# Shaping an antibody against a bacterial GST N-terminal domain-containing protein

The target is a bacterial GST N-terminal domain-containing protein, or possibly one domain of it: MKLELFYYDACPFCQLVLGVIDELNIAVDYCNIQESMEHLNRLTSDTGRRTVPCLYIDNKPMFESSDIVDWLKENQSKLQKKA

The starting antibody Fv, with its heavy (H:) and light (L:) chains each numbered sequentially: VH: EVQLQQSGPDLVKPGASVKISCKTSGYLSTYDYIHWVKQSHGKSLEWIGGIMVLYGTTSYNQKFKDKATMTVDKSSSTGYMELRSLTSEDSAVYYCTREIWKDGDDHSRPYWGQGTLVTVSS VL: DIQMTQTTSSLSASLGDRVTITCSASQGVFGFFNWYQQKPDGTVKLLIYYMDELASGVPSRFSGSGSGTDYSLTISNLEPEDIATYYCQQYHGYLWTFGGGTKLEIK

This is the structural model for those sequences.
Amino acid sequence: MKLELFYYDACPFCQLVLGVIDELNIAVDYCNIQESMEHLNRLTSDTGRRTVPCLYIDNKPMFESSDIVDWLKENQSKLQKKA
Amino acid sequence: EVQLQQSGPDLVKPGASVKISCKTSGYLSTYDYIHWVKQSHGKSLEWIGGIMVLYGTTSYNQKFKDKATMTVDKSSSTGYMELRSLTSEDSAVYYCTREIWKDGDDHSRPYWGQGTLVTVSS
Amino acid sequence: DIQMTQTTSSLSASLGDRVTITCSASQGVFGFFNWYQQKPDGTVKLLIYYMDELASGVPSRFSGSGSGTDYSLTISNLEPEDIATYYCQQYHGYLWTFGGGTKLEIK
């Protein structure tokens, strides 16, 4: 299962999701939309939105930090951990 | 409507310190930032720094890291900024802002206080 | 640090005019960018957020546009209450920087 988190550091709701990822030690690809126009363009092109956090799960976007946190907690046993 | 009430104007001597308060209407959310901005007479707006309510973590403009100290009191929904070792260069209006964030609509939306005049005189 | 430049420090216009105020960044800010209005009494209000989104209660005659390093604020029909100084601001990262401001005056 491929996980990509679209975020930027100053966003408080991104900090919430980043904290859960670290706590659960989940392997995620980090896509900072303030550091890469390619990542920002992919988010806006795929979704029509410029808002974060957004978790891509096998290339399908999930918005809302609360939904992302719930999904990570519910599915953590199936997810690859960091080394 | 969000309203921020800052403490009144201060006339202070060189070398002293001043602490400016910024009280927000309603309840200060854990996901808010409080930012401080300086404006010298006839000059542009200059960012001093910001503090995240949830963790108390601070980011400072390098110019002000040895001049200003920001804190927040969640129980009173009040932010503070202390300016130390005042000189005439610190005479300015100081604004606080409340940067409000919404889940799923995560754009920076700062609301401004009325400003606090600080005058440093001999 | 990202520098924000408003090359026009003062602008005179007539009531009813279409007015454009520009702001340039020293590097791309990816639309993480706001406009503020400062009235003569010192009151500062958010006008446009995230490059082109109109803040609550702001008249529709105000609009924002831009991309990359170049951004503009437009007032389509200048009214007396629009006499103010306009500041651009970037929030790319944790740091804020403001432009030098553009003071709008009536001819």
């Amino acid at each position: 299962m491929k996980l990509e988190l679209f975020y930027y550091d100053a966003c408080p709701f991104c900090q919430l999701v980043l904290g859960v990822i670290d706590e659960l030690n989940i392997a995620v690809d980090y896509c900072n939309i303030q550091e890469s126009m390619e990542h920002l363009n992919r988010l806006t092109s795929d979704t029509g939105r410029r808002t974060v956090p957004c978790l891509y799960i096998d290339n399908k976007p999930m918005f809302e930090s609360s939904d992302i946190v719930d999904w990570l907690k519910e599915n953590q046993s199936k997810l690859q951990k960091k080394a | 409507e969000v309203q921020l009430q800052q403490s009144g104007p201060d006339l202070v001597k060189p070398g002293a310190s001043v602490k400016i308060s910024c009280k927000t209407s309603g309840y200060l959310s854990t996901y808010d930032y409080i930012h401080w901005v300086k404006q010298s007479h006839g000059k542009s707006l200059e960012w001093i720094g910001g503090i995240m309510v949830l963790y108390g973590t601070t980011s400072y403009n390098q110019k002000f890291k040895d001049k200003a100290t920001m804190t927040v009191d969640k129980s009173s929904s009040t932010g503070y900024m202390e300016l130390r070792s005042l000189t005439s260069e610190d005479s300015a209006v100081y604004y606080c802002t409340r940067e409000i964030w919404k889940d799923g609509d995560d754009h920076s939306r700062p609301y401004w206080g009325q400003g606090t005049l600080v005058t440093v005189s001999s | 640090d990202i520098q924000m430049t408003q090359t026009t420090s003062s602008l005179s216009a007539s009531l009813g005019d279409r007015v454009t105020i520009t702001c340039s960044a020293s590097q791309g800010v990816f639309g993480f960018f706001n406009w503020y209005q400062q009235k003569p009494d010192g009151t500062v209000k958010l006008l446009i957020y995230y490059m082109d989104e109109l803040a609550s209660g702001v008249p529709s005659r105000f609009s924002g546009s831009g991309s990359g390093t170049d951004y503009s604020l437009t007032i389509s029909n200048l009214e007396p209450e629009d006499i103010a100084t306009y500041y651009c601001q970037q929030y790319h990262g944790y740091l804020w920087t403001f432009g030098g401001g553009t003071k709008l005056e009536i001819k």

All structures and binding effects described here are predicted by computation, not measured.

## The aromatic contacts of CDR-H3 and the light chain

Variant 1 is H:Trp101→Phe. The tryptophan, in CDR-H3, rests against target Tyr8, Cys11, Pro12 and Phe13. Does this swap undermine what the starting design already does well?

Result: No, it is predicted to build on it, and this variant becomes the running best. Phenylalanine keeps contact with target Pro12 and Phe13, while new hydrogen bonds join the H:Gly104 backbone to target Glu64 and H:Asp106 to target Tyr8. A smaller ring may cover this nonpolar patch while giving the loop room to settle.

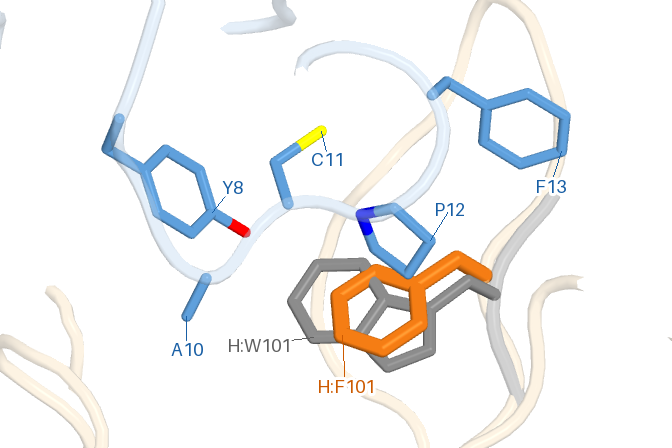
H:Trp101→Phe beside target Tyr8, Cys11, Pro12 and Phe13, with the old side chain gray, the new one orange and target residues blue. Throughout, dashed lines are the polar contacts of just the one model drawn; the text follows the consensus of the predictions, so the two can differ.

Variant 2 is L:Phe30→Lys. This CDR-L1 ring lies along target Gln34, Glu35, Ser36 and Met37. Could the swap weaken the interaction?

Result: Yes, it is expected to weaken it greatly. The complex cannot be modelled reliably, so the lysine's contacts are unknown. A flexible, charged side chain is plausibly a poor substitute for nonpolar surface near the target's methionine.

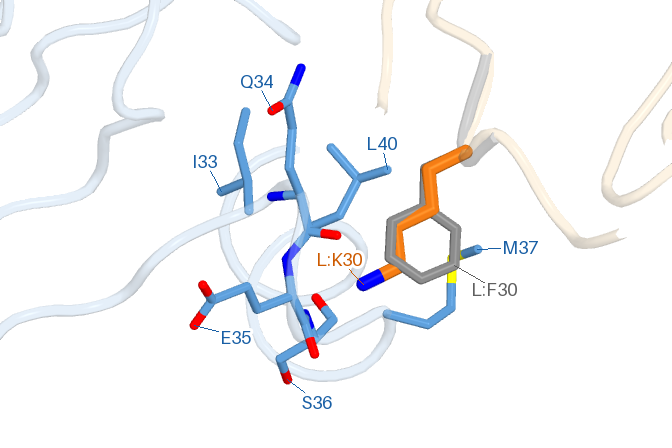
L:Phe30→Lys, overlaid on the earlier design's pose, near target Gln34, Glu35, Ser36 and Met37.

Variant 3 is L:Phe30→Ile + L:Phe32→Leu. The first ring covers target Gln34 through Met37, and the second meets target Tyr8, Ile33 and Gln34. Statement: this pair would impair recognition of the target. True?

Result: True, predicted recognition is severely impaired, and no dependable binding arrangement emerges. Both replacements are hydrophobic, so ring shape or size may matter in CDR-L1, but this variant cannot tell us at which position.

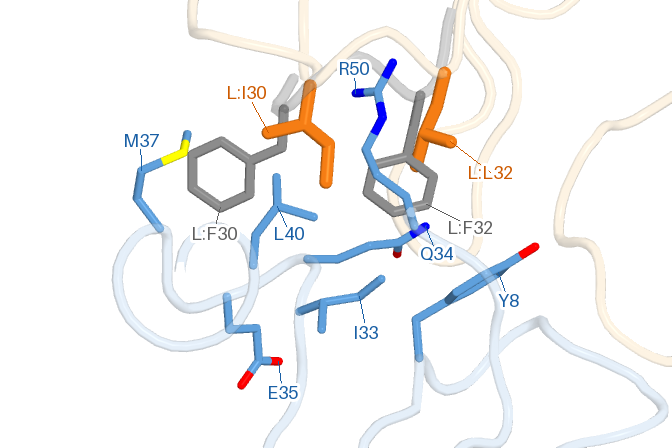
L:Phe30→Ile + L:Phe32→Leu with target Tyr8, Ile33, Gln34 and Met37.

Variant 4 is H:Phe101→Leu + L:Tyr50→Arg. The phenylalanine contacts target Pro12 and Phe13, while the CDR-L2 tyrosine leans on target Arg50. Do these swaps undermine what the running best does well?

Result: Yes, they are predicted to undermine it badly. The antibody's placement is too uncertain to read contacts from. Losing the heavy-chain ring could loosen packing, and the new arginine could repel target Arg50, but the two effects are not separated here.

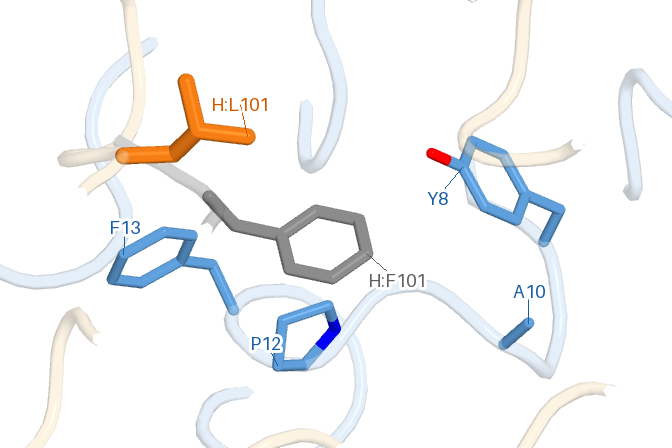
H:Phe101→Leu near target Tyr8, Ala10, Pro12 and Phe13.

## The target's helices and the loops facing them

Variant 5 is H:Tyr55→Arg. This CDR-H2 tyrosine only grazes target Gln15. Could the swap weaken the interaction?

Result: Unlikely; predicted binding stays similar, and the swap is not kept. Arginine likewise just reaches target Gln15, and the bond from H:Gly104 to target Glu64 disappears. The position seems peripheral enough to accept either side chain.

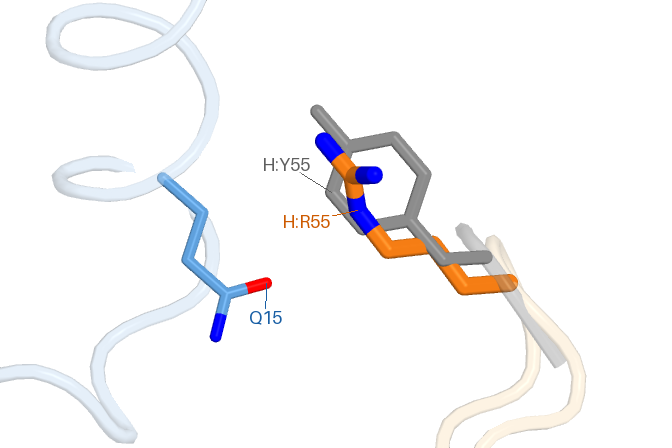
H:Tyr55→Arg next to target Gln15.

Variant 6 is H:Tyr31→Gly + L:Phe30→Ile. The CDR-H1 tyrosine covers target Pro12, Phe13 and Leu16, and the phenylalanine lies along target Gln34 through Met37. Statement: this pair would impair recognition. True?

Result: Not true; predicted recognition improves, and both swaps enter the running best. Glycine hardly meets the target, but H:Thr30 now contacts target Phe13, H:Leu54 reaches target Leu16, and H:Tyr55 hydrogen-bonds to the target's Gln15 backbone. L:Ile30 sits against target Leu40 and bonds through its backbone to target Arg50. The CDR-H3 hydrogen bonds to target Tyr8 and Glu64 are lost.

Removing the tyrosine may let its neighbors approach the helix, although neither swap can be credited alone. Since L:Ile30 is acceptable here, suspicion in variant 3 shifts toward L:Phe32→Leu or that particular pairing.

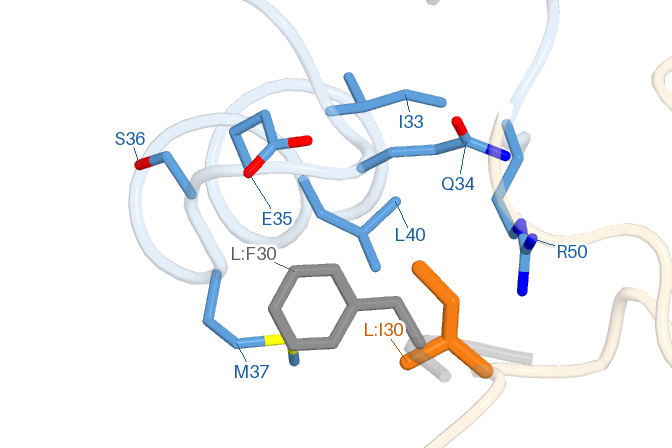
L:Phe30→Ile among target Gln34, Met37, Leu40 and Arg50.

Variant 7 is H:Tyr33→Ile. This CDR-H1 tyrosine hydrogen-bonds to the backbone of target Ala10 and rests on target Pro12. Does the swap undermine the running best?

Result: Yes, predicted binding falls sharply. Isoleucine still contacts target Pro12, but its side chain cannot hydrogen-bond. The bonds from H:Tyr55 to target Gln15 and L:Ile30 to target Arg50 also vanish. Nonpolar contact alone appears insufficient here.

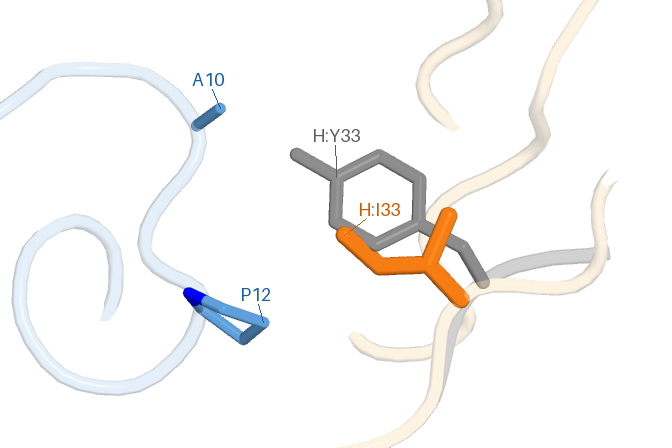
H:Tyr33→Ile beside target Ala10 and Pro12.

Variant 8 is H:Phe101→Leu alone. In the running best, this ring sits against target Pro12. Could the swap weaken the interaction?

Result: Yes, a large loss is predicted. Leucine merely brushes target Tyr8 and Phe13, L:Phe32 loses its packing against target Tyr8, and the H:Tyr55 and L:Ile30 hydrogen bonds go. Aromatic faces associate favorably with proline rings, which may be what leucine lacks. This swap could also account for much of the loss in variant 4.

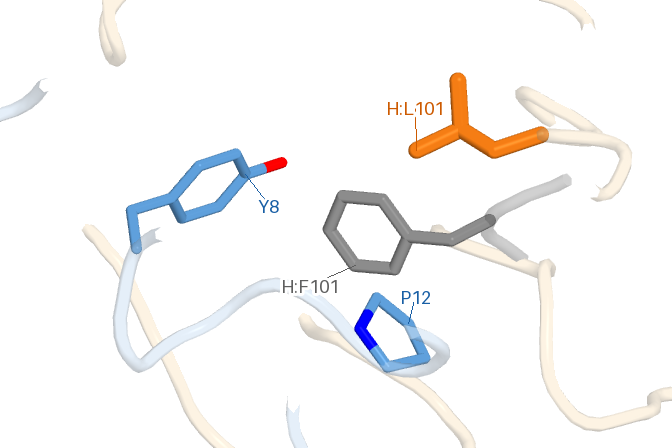
H:Phe101→Leu with target Tyr8 and Pro12.

Variant 9 is H:Phe101→Val, replacing the same ring on target Pro12 with a short, branched side chain. Statement: this would impair recognition. True?

Result: True, modelled recognition is far poorer. Valine only skims target Phe13. H:Met52 and H:Tyr55 lose their hold on target Gln15, and L:Ile30 loses its bond to target Arg50. Of the residues tried here, phenylalanine seems to offer an aromatic face at the most suitable size.

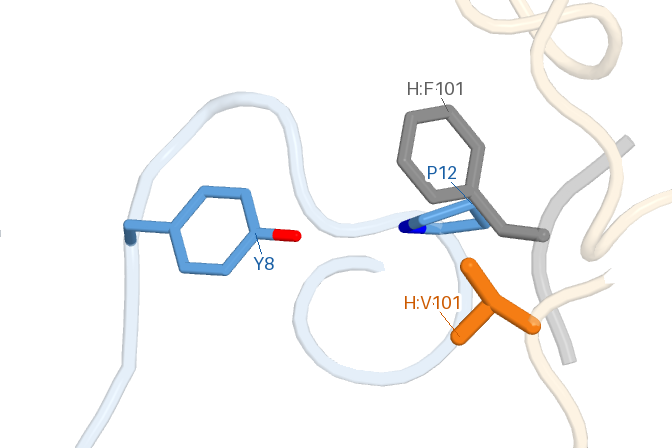
H:Phe101→Val with target Tyr8 and Pro12.

Variant 10 is H:Tyr33→His, returning to the tyrosine that engages the target's Ala10 backbone and Pro12 ring. Does it undermine what the running best does well?

Result: Yes, it is predicted to undermine it, though less than isoleucine does. Histidine preserves both contacts. Elsewhere, H:Asp106 regains a backbone bond to target Tyr8, while L:Ile30 loses its bond to target Arg50. A hydrogen-bonding ring seems to do part of the job, with tyrosine's greater reach perhaps giving a better fit.

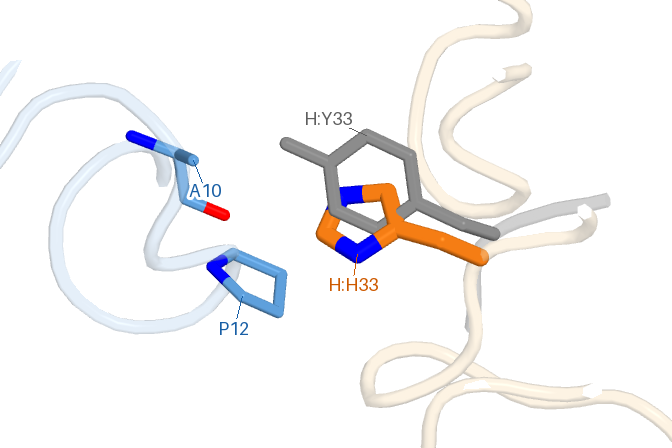
H:Tyr33→His beside target Ala10 and Pro12.

## CDR-L3 and the charged stretch of CDR-H3

Variant 11 is L:Tyr91→Asp. In the running best, this CDR-L3 tyrosine has only glancing contact with target Gln34. Could the swap weaken the interaction?

Result: Unlikely; it is predicted to strengthen it, and this variant becomes the running best. Aspartate also makes little contact with target Gln34, and the changes gather around target Arg50. That arginine gains a salt bridge with L:Glu53 and packing from H:Asp106, while losing hydrogen bonds to L:Ile30 and L:Tyr50. Added negative charge may suit this basic part of the target, but the aspartate's own contacts do not explain the gain.

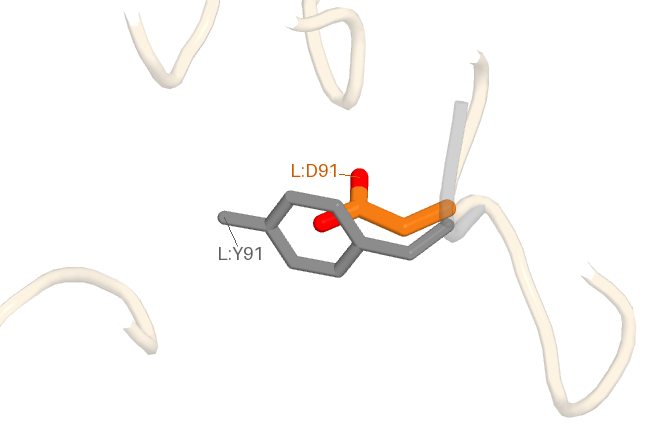
L:Tyr91→Asp, with no target residue close enough to be drawn.

Variant 12 is H:Lys102→Arg. This CDR-H3 lysine scarcely reaches target Phe13. Statement: the swap would impair recognition. True?

Result: Not true; predicted recognition holds steady, and the running best keeps lysine. Arginine makes the same marginal contact and carries the same charge, which probably explains why so little changes.

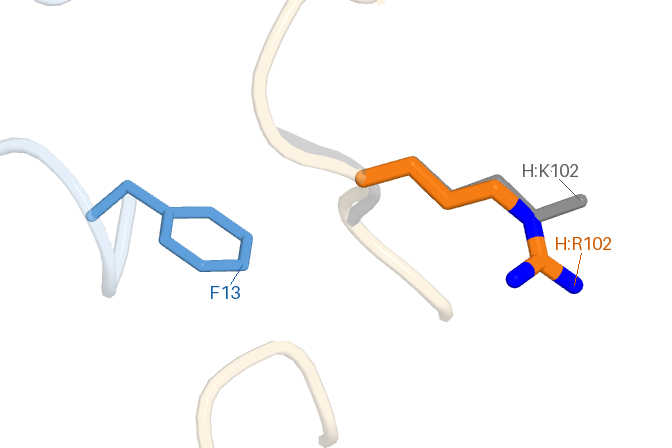
H:Lys102→Arg near target Phe13.

Variant 13 is H:Asp105→Thr + H:Asp106→Arg. In CDR-H3, H:Asp105 lightly touches target Thr51. H:Asp106 hydrogen-bonds to that threonine, lies against target Arg50 and forms a backbone hydrogen bond with it. Do these swaps undermine the running best?

Result: Yes, the predicted damage is large. H:Thr105 only grazes target Thr51 and Val52, while H:Arg106 skims target Tyr8, Arg50 and Thr51 without the former hydrogen bonds. Removing two negative charges and adding a positive one near target Arg49 and Arg50 plausibly causes repulsion, although neither swap is tested alone.

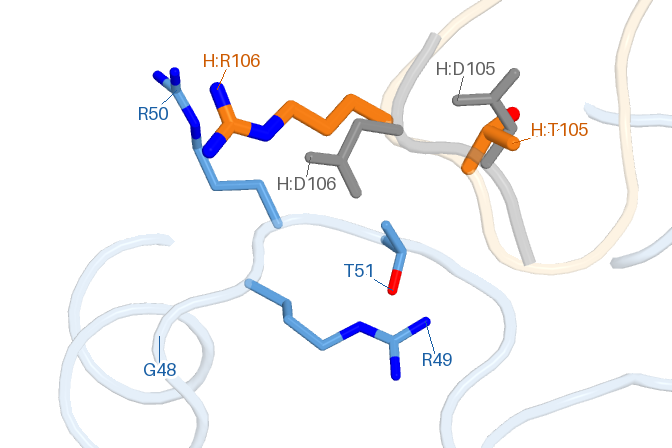
H:Asp105→Thr + H:Asp106→Arg alongside target Gly48, Arg49, Arg50 and Thr51.

## Around target Phe13 and Gln34

Variant 14 is H:Thr30→Val. This CDR-H1 threonine contacts target Phe13 and Leu16. Could the swap weaken the interaction?

Result: Unlikely; computed binding stays about the same, and the swap is not carried forward. Valine keeps the packing with target Phe13 but not Leu16, and L:Tyr94 gains a hydrogen bond to target Gln15. The two side chains have similar shapes, so the threonine's hydroxyl appears dispensable.

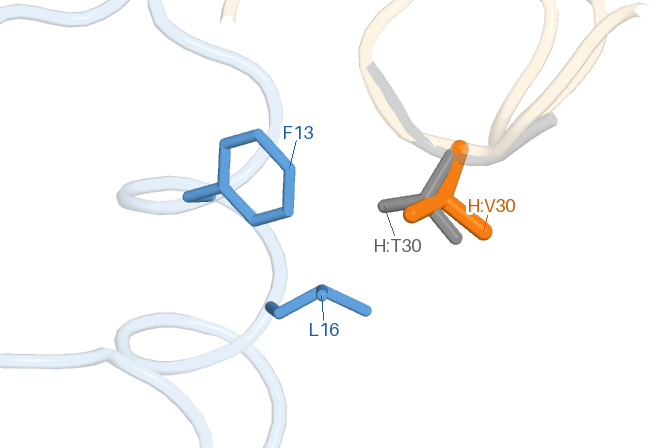
H:Thr30→Val beside target Phe13 and Leu16.

Variant 15 is H:Lys102→Arg + L:His92→Asn. The lysine just brushes target Phe13, while the CDR-L3 histidine rests on target Gln34 and hydrogen-bonds to its backbone. Statement: this pair would impair recognition. True?

Result: True, recognition is predicted to suffer. Arginine remains at the margin, asparagine makes only faint contact with target Ala10 and Gln34, and L:Tyr94 loses its bond to the target's Asp9 backbone. Because H:Lys102→Arg alone changes little, the light-chain swap is the likelier cause, perhaps because asparagine cannot match the ring's packing and bonding geometry.

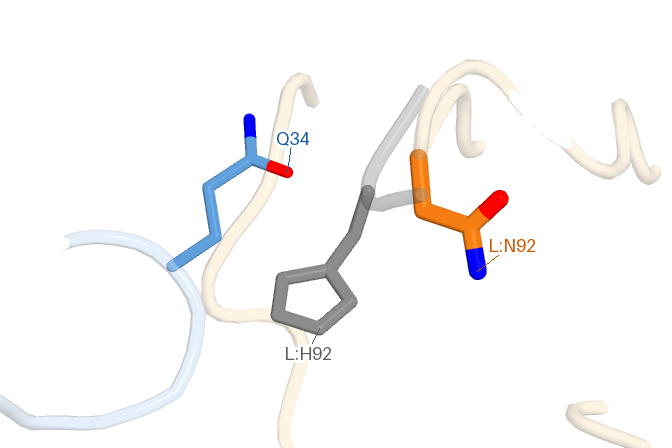
L:His92→Asn next to target Gln34.

Variant 16 is H:Gly31→Ile. This CDR-H1 glycine makes minimal contact with target Pro12 and Phe13. Does the swap undermine what the running best does well?

Result: Yes, predicted binding is much weaker. Isoleucine does settle against both residues, and CDR-L1 gains contacts with target Ile33, Ser36 and Leu40. However, H:Thr30 loses its packing with target Phe13 and Leu16, as does H:Tyr33 with target Ala10. As variant 6 suggests, bulk here may hold neighboring residues off the target, so added contacts need not mean a better fit.

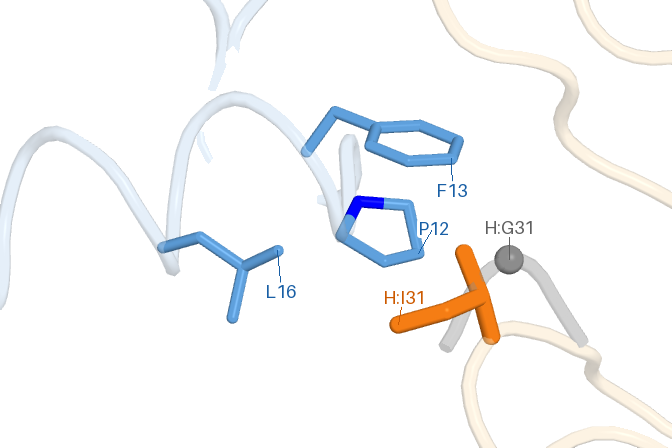
H:Gly31→Ile with target Pro12, Phe13 and Leu16.

## The whole interface

The overall best is variant 11, which carries H:Tyr31→Gly + H:Trp101→Phe + L:Phe30→Ile + L:Tyr91→Asp. It is predicted to bind far better than the starting design, and its interface is modelled with confidence.

Its sequence: VH: EVQLQQSGPDLVKPGASVKISCKTSGYLSTGDYIHWVKQSHGKSLEWIGGIMVLYGTTSYNQKFKDKATMTVDKSSSTGYMELRSLTSEDSAVYYCTREIFKDGDDHSRPYWGQGTLVTVSS VL: DIQMTQTTSSLSASLGDRVTITCSASQGVIGFFNWYQQKPDGTVKLLIYYMDELASGVPSRFSGSGSGTDYSLTISNLEPEDIATYYCQQDHGYLWTFGGGTKLEIK

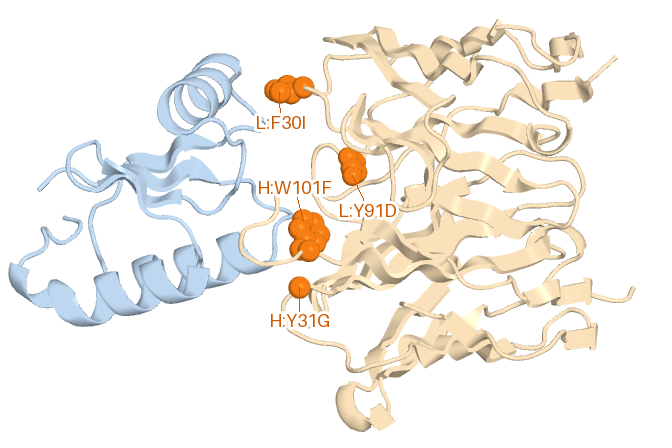
The final complex, with the target pale blue, the binder pale orange and side chains that differ from the start as orange spheres.

Against the target's Tyr8 to Phe13 stretch, the predictions favor well-sized aromatic rings with room around them: H:Phe101 for packing, H:Tyr33 for packing and a backbone hydrogen bond, and tiny H:Gly31 nearby. H:Thr30, H:Met52 and H:Leu54 extend the contact along the helix. Around target Gln34, they favor a hydrophobic residue at L:30 and retaining L:Phe32 and L:His92, with L:Tyr94 reaching the target's Asp9 backbone.

For the target's Arg50 loop, the favored design is acidic, with L:Glu53 and H:Asp106 in direct contact and L:Asp91 perhaps helping indirectly. H:Asp103 also hydrogen-bonds to target Ser65, though, like L:Glu53 and L:Tyr94, it is never varied. H:30, H:55 and H:102 tolerate the swaps tried.

The predictions argue against aliphatic replacements at H:33 or H:101, bulk at H:31 and lysine at L:30. On the less direct evidence of paired swaps, they also discourage positive charge facing target Arg50.